Designing an antibody Fv against a bacterial core-binding domain

How does a binder grip a surface where acidic, basic and oily side chains lie close together? Each charge it buries needs a partner, and so does each backbone group it takes away from water. That is the problem posed by this site on a bacterial core-binding (CB) domain-containing protein. All structures and binding outcomes here are computed, and none has been measured.

The target: MESGNATIEPKPQKLLDRVRSAIRLRHYSPRTEEAYVGWIRRFVFFHHKRHPTEMGDAEVRQFLSDLAEKQSVSASTQNQALNALVFLYREVLQLPLGKMEPFVRAKRPKNLPLC

The starting Fv: VH: DVQLQESGPSLVKPSQTLSLTCSVTGDSITSNLWSWIRKFPGNRLEYMGYVHSDGNTHYNPSLKSRISITRDTSKNQYYLDLNSVTTEDTATYYCANRLPYYWGQGTLVTVSA VL: DIVLTQSPATLSVTPGNSVSLSCRASQSVYDDLHWYQQKSHESPRLLIKYEDERASGIPSRFSGSGSGTDFTLSINSVETEDFGMYFCQQYYNGQFTFGGGTKLEIK

A model of the two together, with the target as the first chain:
Amino acid sequence: MESGNATIEPKPQKLLDRVRSAIRLRHYSPRTEEAYVGWIRRFVFFHHKRHPTEMGDAEVRQFLSDLAEKQSVSASTQNQALNALVFLYREVLQLPLGKMEPFVRAKRPKNLPLC
Amino acid sequence: DVQLQESGPSLVKPSQTLSLTCSVTGDSITSNLWSWIRKFPGNRLEYMGYVHSDGNTHYNPSLKSRISITRDTSKNQYYLDLNSVTTEDTATYYCANRLPYYWGQGTLVTVSA
Amino acid sequence: DIVLTQSPATLSVTPGNSVSLSCRASQSVYDDLHWYQQKSHESPRLLIKYEDERASGIPSRFSGSGSGTDFTLSINSVETEDFGMYFCQQYYNGQFTFGGGTKLEIK
Repeated sequence: MESGNATIEPKPQKLLDRVRSAIRLRHYSPRTEEAYVGWIRRFVFFHHKRHPTEMGDAEVRQFLSDLAEKQSVSASTQNQALNALVFLYREVLQLPLGKMEPFVRAKRPKNLPLC
Repeated sequence: DVQLQESGPSLVKPSQTLSLTCSVTGDSITSNLWSWIRKFPGNRLEYMGYVHSDGNTHYNPSLKSRISITRDTSKNQYYLDLNSVTTEDTATYYCANRLPYYWGQGTLVTVSA
Repeated sequence: DIVLTQSPATLSVTPGNSVSLSCRASQSVYDDLHWYQQKSHESPRLLIKYEDERASGIPSRFSGSGSGTDFTLSINSVETEDFGMYFCQQYYNGQFTFGGGTKLEIK
């Protein structure tokens, strides 16, 4: 394909097609499909198109913390991203994430922080 | 910088349990997936199974009733036990990380009376 | 189960010539197909990951291509150090399997 351009769609698109197939096999809604694909795409691009099988808990935690700190997403939105990534690793890749602790939560409570 | 080193007996009698150790340096046993892979005479490779960072295991179905992969996080080691071996289990055994970028040196285990 | 079929089983080549090694999957594995080299008395070495990405330190004479079920490893201008076994490997859907291998040997 085009040389020297690492942003070409083939690699991320093949992963995303695999994700869509897994979602459809489980009869999730089209809205869920687009949300999960969107979050997985953003996660991959956040880590410079590294393949998710080369990444793990630390990379997921870093992405979720960035959503909270730099992008100021709601707790609901951050949880949606987490759910999409848990689905990716457990259901698509069958390389489940370990414990997801700790990461920066989108909405910081006034009482004790999570840690 | 990650290094893996297999150790264990080079000769095992039929019906016994083949037991191997993989010593890992340069990475924590709890931060990755760690696997066993073997190479038969005739150059066929077989993925045997792995242990996840949380201790869960996944085994090749062809070995499911005979294989056990365990670990000792205090020693940063993980182990292969293969029960009821036959001469068909003669192979070079490798430890490796989950997408094997890092492979051990390999250890030949011969199953012979 | 996903079966990877490599052909040819043995490939004889004069150094300096180019070769292509085939790996066929029994069902689509998308780009989750990887190539390893194993020289005599050495551990396997990752050459190509995800169909067409060279692993770190791999010479540019190695390249990969594919179409979800049909994959090719190409070696341009084979060098004497390239002789040995070549394996394809996939882990689509959590199933880790290897192809049967291709032996690349001198003439």

Numbering runs sequentially along each chain. Residues marked heavy or light belong to the binder, and all others to the target. Each design is built on the best design so far and compared with it.

We begin with heavy p.His52Phe, in CDR-H2. The histidine hydrogen-bonds to the backbone of target Pro96 and rests on Leu97. The predicted binding outlook is negative. No reliable pose emerges, so we can only suspect that the larger, nonpolar ring fits this loop poorly.

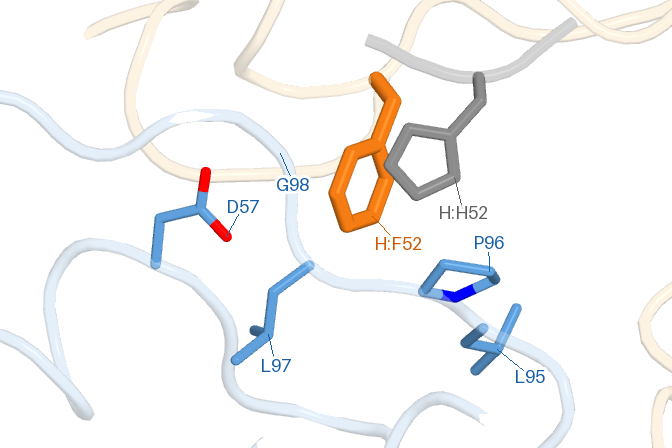
Heavy p.His52Phe near target Pro96 and Leu97, with the old side chain gray, the new one orange and target residues blue. Only one of the repeated predictions is pictured each time, with dashes for its possible hydrogen bonds; some don't hold up in repeat predictions, and the text doesn't count them.

Next is heavy p.Leu99Phe + light p.Tyr30Phe + light p.Lys49Ser. The leucine lies against Thr53 and Glu54, the tyrosine against Asp17 and Arg18 with a hydrogen bond to Ser21, and the lysine pairs with Glu54. With these swaps, the binder is expected to hold the target more loosely. The pose is uncertain, and although two polar partners are removed, no single swap can be blamed.

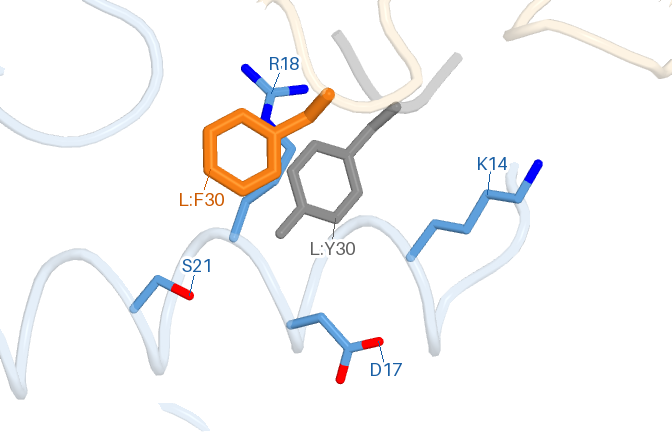
Light p.Tyr30Phe near target Asp17, Arg18 and Ser21.

Light p.Tyr30Lys + p.Asp31Gly replaces that same tyrosine and an aspartate that pairs with Lys11 and touches Lys14. The design shows a computed loss in affinity, again without a trustworthy pose. Adding positive charge and removing negative charge plausibly suits this basic helix badly. The starting design stays.

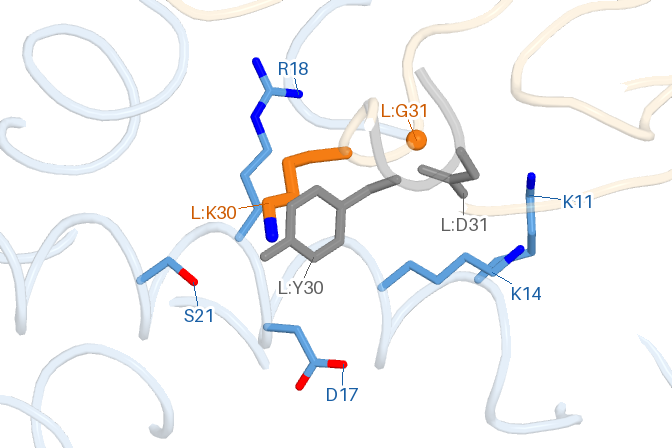
Light p.Tyr30Lys + p.Asp31Gly, laid onto the earlier pose, near target Lys11, Lys14 and Arg18.

Now take heavy p.His52Leu + heavy p.His58Arg + light p.Asp32Glu. Heavy His52 meets Pro96 and Leu97, heavy His58 has no lasting contact, and light Asp32 forms a salt bridge with Arg18. The predicted outlook is positive. The leucine settles against Leu95 and Pro96, the arginine hydrogen-bonds to the backbone and side chain of Gln94, and the glutamate keeps the bridge. Nonpolar packing and longer reach may both help, and all three swaps go forward.

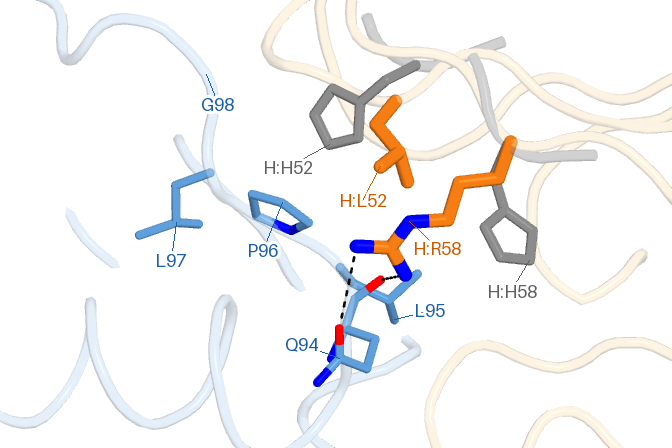
Heavy p.His52Leu + p.His58Arg beside target Gln94, Leu95 and Pro96.

Light p.Tyr30Arg replaces a ring that now leans only on Arg18. The binder is predicted to bind far more loosely, and no dependable pose is found. Repulsion between two arginines is a likely contributor, in keeping with the lysine result.

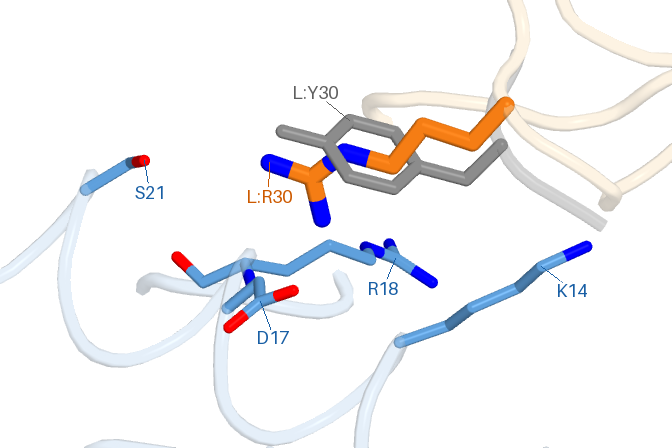
Light p.Tyr30Arg, laid onto the earlier pose, near target Asp17 and Arg18.

In heavy p.Asn32Arg + p.Leu99Pro, the asparagine only grazes Met55 and Gly56, and the leucine by now has no steady partner. The calculation gives a gain in affinity. The pose shifts: the proline sits against Thr53 and Glu54 and light Phe96 reaches Leu95, while heavy Leu52 loses its packing and the new arginine finds no regular contact. Proline may stiffen CDR-H3 usefully, though the pair is not separated. Both swaps are kept.

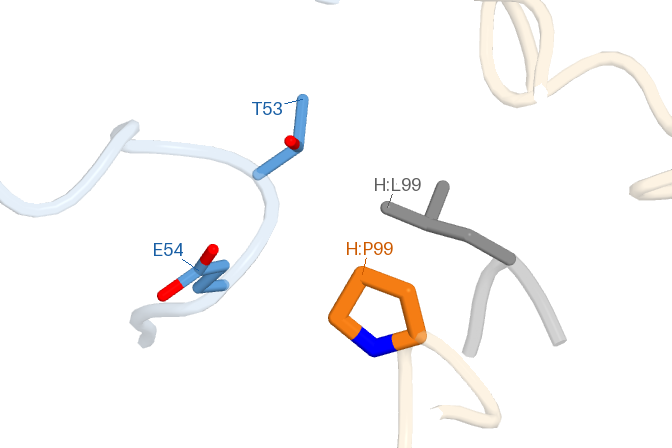
Heavy p.Leu99Pro beside target Thr53 and Glu54.

Heavy p.Leu33Arg changes a residue that brushes Met55, Gly56 and Asp57. The predicted outlook is strongly negative. The arginine gains no firm partner, and the shifted pose costs heavy Arg98 its bond to the Thr53 backbone and light Phe96 its contact with Leu95. A long, charged side chain probably cannot be housed here.

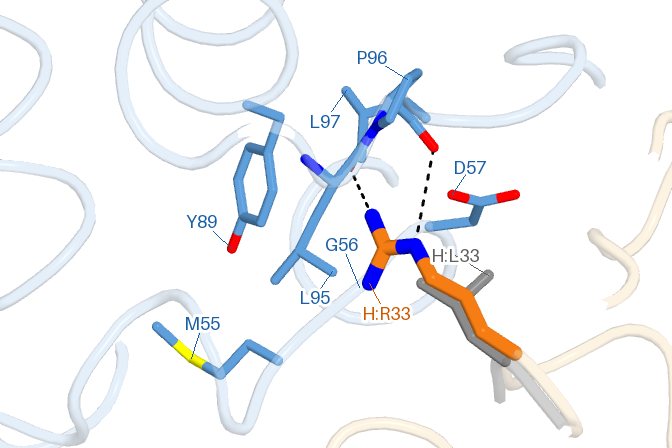
Heavy p.Leu33Arg, with the old binder laid onto the new pose, near target Met55, Gly56 and Leu95.

Consider heavy p.Arg58Tyr + heavy p.Pro99Leu + light p.Glu32Asp. The arginine currently bonds to the Pro96 backbone, the proline touches Thr53 and Glu54, and the glutamate pairs with Arg18. Binding is expected to loosen. The aspartate keeps the bridge, but the tyrosine merely rests on Pro96 and the leucine touches only Glu54. Elsewhere, bonds to Lys11 and from heavy Tyr101 to Glu54 disappear, so the cost may be spread widely.

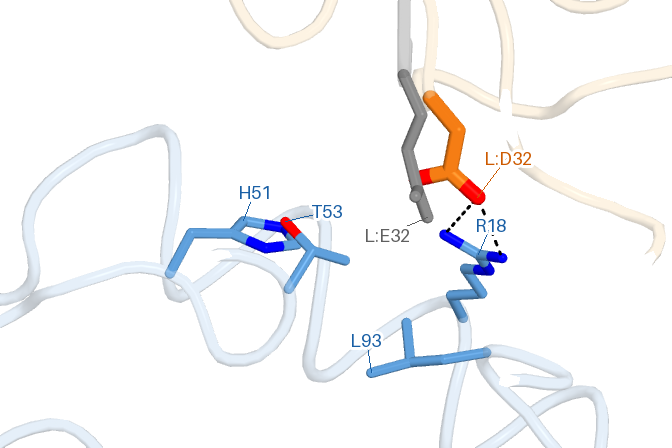
Light p.Glu32Asp near target Arg18 and His51.

In heavy p.Ser31Arg + p.Arg98Leu, the serine scarcely reaches Glu59, whereas the arginine bonds to the Thr53 backbone and lies against Leu95. The result is a large predicted loss in affinity. The new arginine has no stable contact, and the leucine hardly meets Thr53. Leucine's side chain cannot donate a hydrogen bond, which makes it the likelier cause.

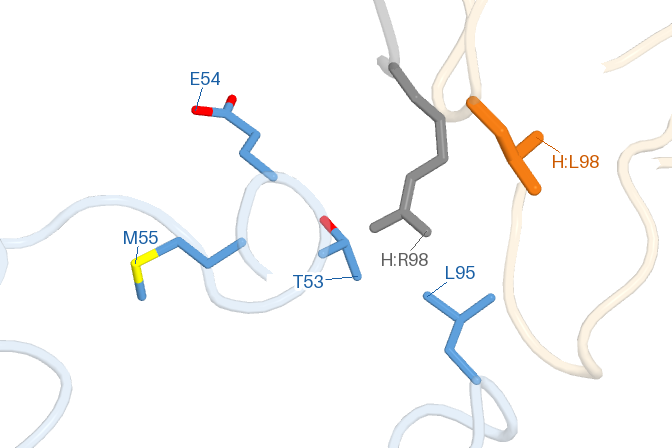
Heavy p.Arg98Leu near target Thr53, Met55 and Leu95.

Heavy p.Arg58Met + light p.Tyr50Ser replaces the donor to the Pro96 backbone and a tyrosine that touches His51 and bonds to Thr53 and Lys11. The modelled outlook is negative. Methionine only packs against Pro96, and serine keeps just the main-chain bond to Lys11. Either loss could matter, and the best design so far is unchanged.

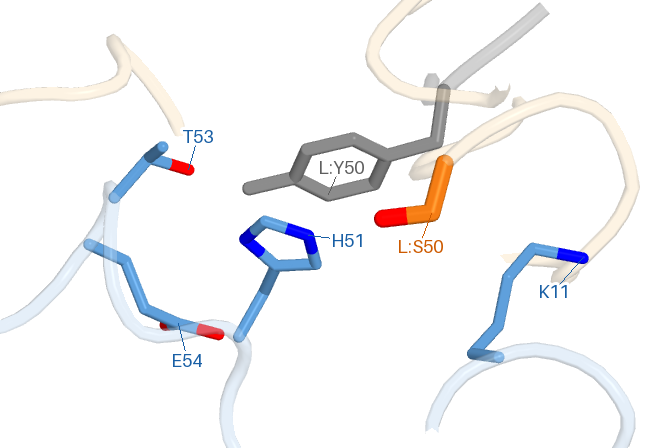
Light p.Tyr50Ser near target Lys11, His51 and Thr53.

With heavy p.Leu52Val + p.Asp54Ala, the leucine is barely in reach of Asp57 and Gly98, and the aspartate bonds through its main chain to Asp57 while bringing a like charge near it. The binder is predicted to bind about as before. Valine touches Asp57 and alanine retains the main-chain bond. Removing the repulsion brings no evident net benefit in this pair, which is not kept.

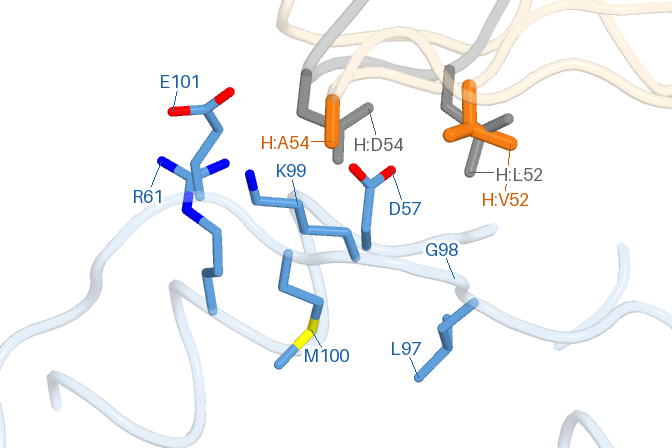
Heavy p.Leu52Val + p.Asp54Ala near target Asp57 and Gly98.

Heavy p.Tyr101Phe removes the hydroxyl from a residue that both stacks against Glu54 and hydrogen-bonds to it. We see a computed loss in affinity. The ring still touches Glu54, but the bond is gone and the pose moves. Since this swap stands alone, it is good evidence that the hydroxyl matters.

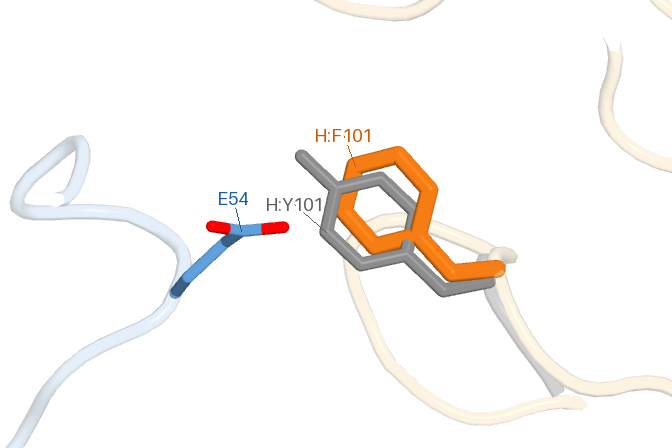
Heavy p.Tyr101Phe, with the old binder laid onto the new pose, beside target Glu54.

Light p.Tyr92Val replaces a ring that only skims Arg18, Leu93 and Gln94. The predicted outlook is positive. Valine makes no steady contact, but light Glu32 now touches His51 and light Glu53 pairs with Lys11. Shedding idle bulk may let the neighbours settle, though the contacts do not establish this. The swap is kept.

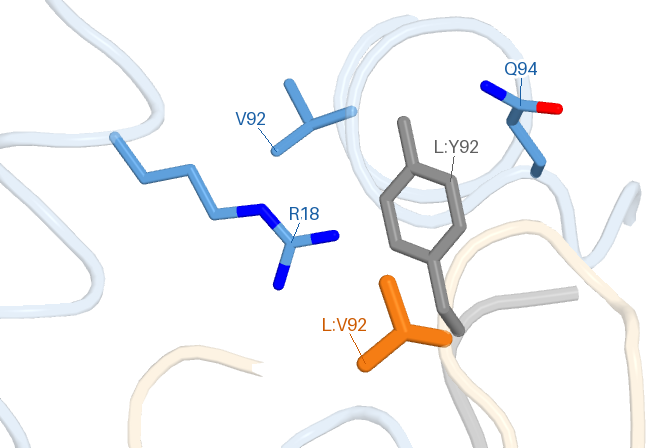
Light p.Tyr92Val near target Arg18 and Gln94.

In heavy p.Asp54Ser + light p.Tyr91Leu, the aspartate bonds to the Lys99 backbone but still lies near Asp57, and the tyrosine rests on Thr53. The binder is expected to bind more tightly. Serine bonds to Asp57 through both main chain and hydroxyl, while the leucine hardly touches Thr53. Heavy Asn56 and heavy Arg58 gain bonds to the backbone of Lys99 and Gln94, respectively. The hydroxyl, which alanine lacked, may explain the gain, but the two swaps go forward without separate credit.

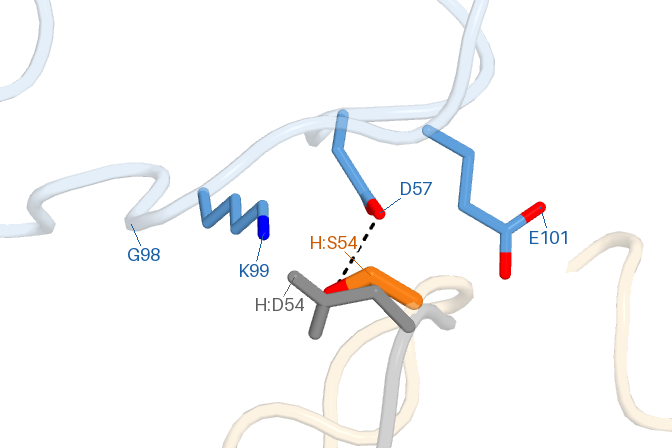
Heavy p.Asp54Ser near target Asp57 and Lys99.

Heavy p.Tyr50Glu + p.Ser53Arg replaces a ring lying on Leu95 and a serine whose main chain bonds to Asp57. The prediction is a large loss in affinity. The glutamate finds no partner, the arginine bonds to the Met55 backbone, and in the shifted pose heavy Ser54 releases Asp57. A charge beside Leu95 and extra bulk in the loop could each be responsible.

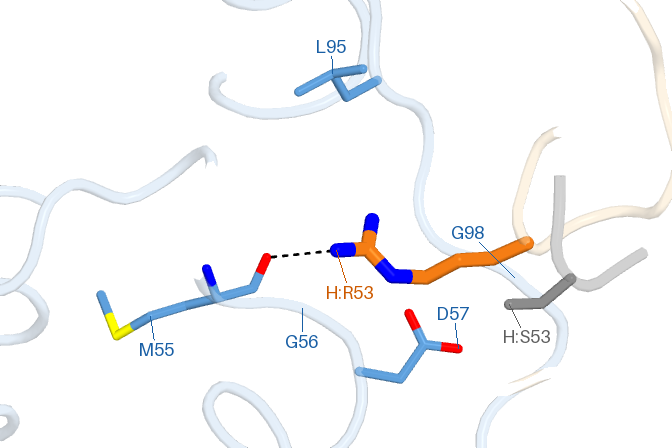
Heavy p.Ser53Arg, with the old binder laid onto the new pose, near target Met55 and Asp57.

Heavy p.Leu52Gln + p.Ser53Lys changes that serine again, along with a leucine now resting on Leu97. The computed outlook is negative. Glutamine bonds to the backbone of Asp57, Pro96 and Leu97, but lysine, lying against Ala58, approaches the like charge of Arg61, and heavy Ser54 loses its main-chain bond. Additional hydrogen bonds apparently do not repay such costs.

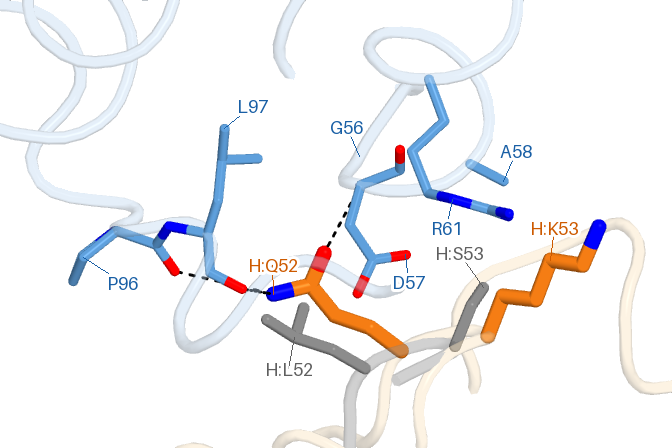
Heavy p.Leu52Gln + p.Ser53Lys near target Asp57, Arg61, Pro96 and Leu97.

In heavy p.Asn56Gly + heavy p.Tyr101Gln + light p.Tyr30Phe, the asparagine bonds to the backbone of Leu97 and Lys99, the heavy tyrosine holds Glu54, and the light tyrosine leans on Arg18. Binding is predicted to be far looser. Phenylalanine preserves the Arg18 contact, but neither glycine nor glutamine engages the target, which points to the heavy swaps as the probable cause.

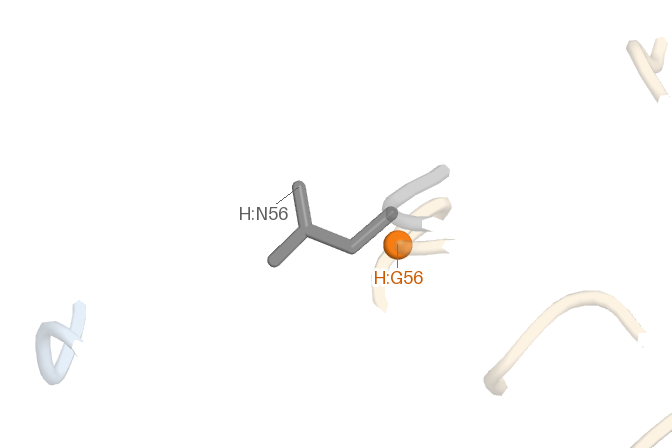
Heavy p.Asn56Gly, with the old binder laid onto the new pose and no target residue close enough to draw.

The best design overall carries heavy p.Asn32Arg + p.His52Leu + p.Asp54Ser + p.His58Arg + p.Leu99Pro and light p.Asp32Glu + p.Tyr91Leu + p.Tyr92Val. It is predicted to bind far better than the start, with a confidently modelled interface.

Its sequence: VH: DVQLQESGPSLVKPSQTLSLTCSVTGDSITSRLWSWIRKFPGNRLEYMGYVLSSGNTRYNPSLKSRISITRDTSKNQYYLDLNSVTTEDTATYYCANRPPYYWGQGTLVTVSA VL: DIVLTQSPATLSVTPGNSVSLSCRASQSVYDELHWYQQKSHESPRLLIKYEDERASGIPSRFSGSGSGTDFTLSINSVETEDFGMYFCQQLVNGQFTFGGGTKLEIK

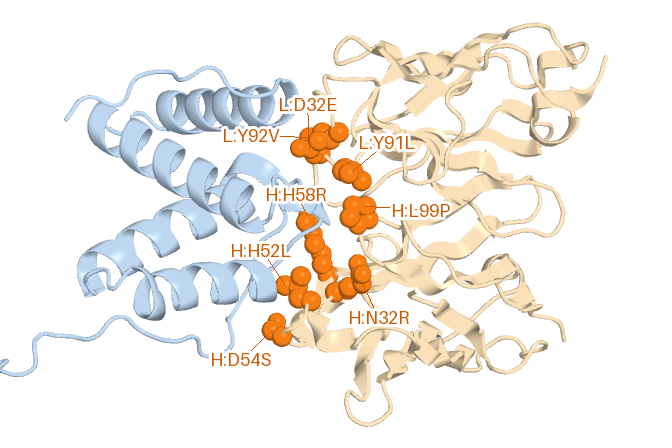
The whole final complex, with the target pale blue, the binder pale orange and side chains that differ from the start as orange spheres.

What does this target want? Around Thr53 to Met55, the predictions favor hydrogen-bond donors: heavy Arg98 for the backbone, heavy Tyr101 for Glu54 and light Tyr50 for Thr53, with heavy Pro99 packed alongside. At Asp57 they favor small, neutral serines at heavy 53 and 54. The loop from Gln94 to Lys99 takes backbone bonds from heavy Asn56 and heavy Arg58, and nonpolar contact from heavy Tyr50, heavy Leu52 and light Phe96. The basic helix suits acidic partners, light Glu32 for Arg18 and light Asp52 for Lys11, with the ring of light Tyr30 against Arg18. Light 92 does better with valine than tyrosine.

The predictions argue against positive charge at light 30, long basic side chains at heavy 33 and 53, and the loss of the donors at heavy 98 and 101. Because many swaps came in groups, the firmest lessons are those tested singly.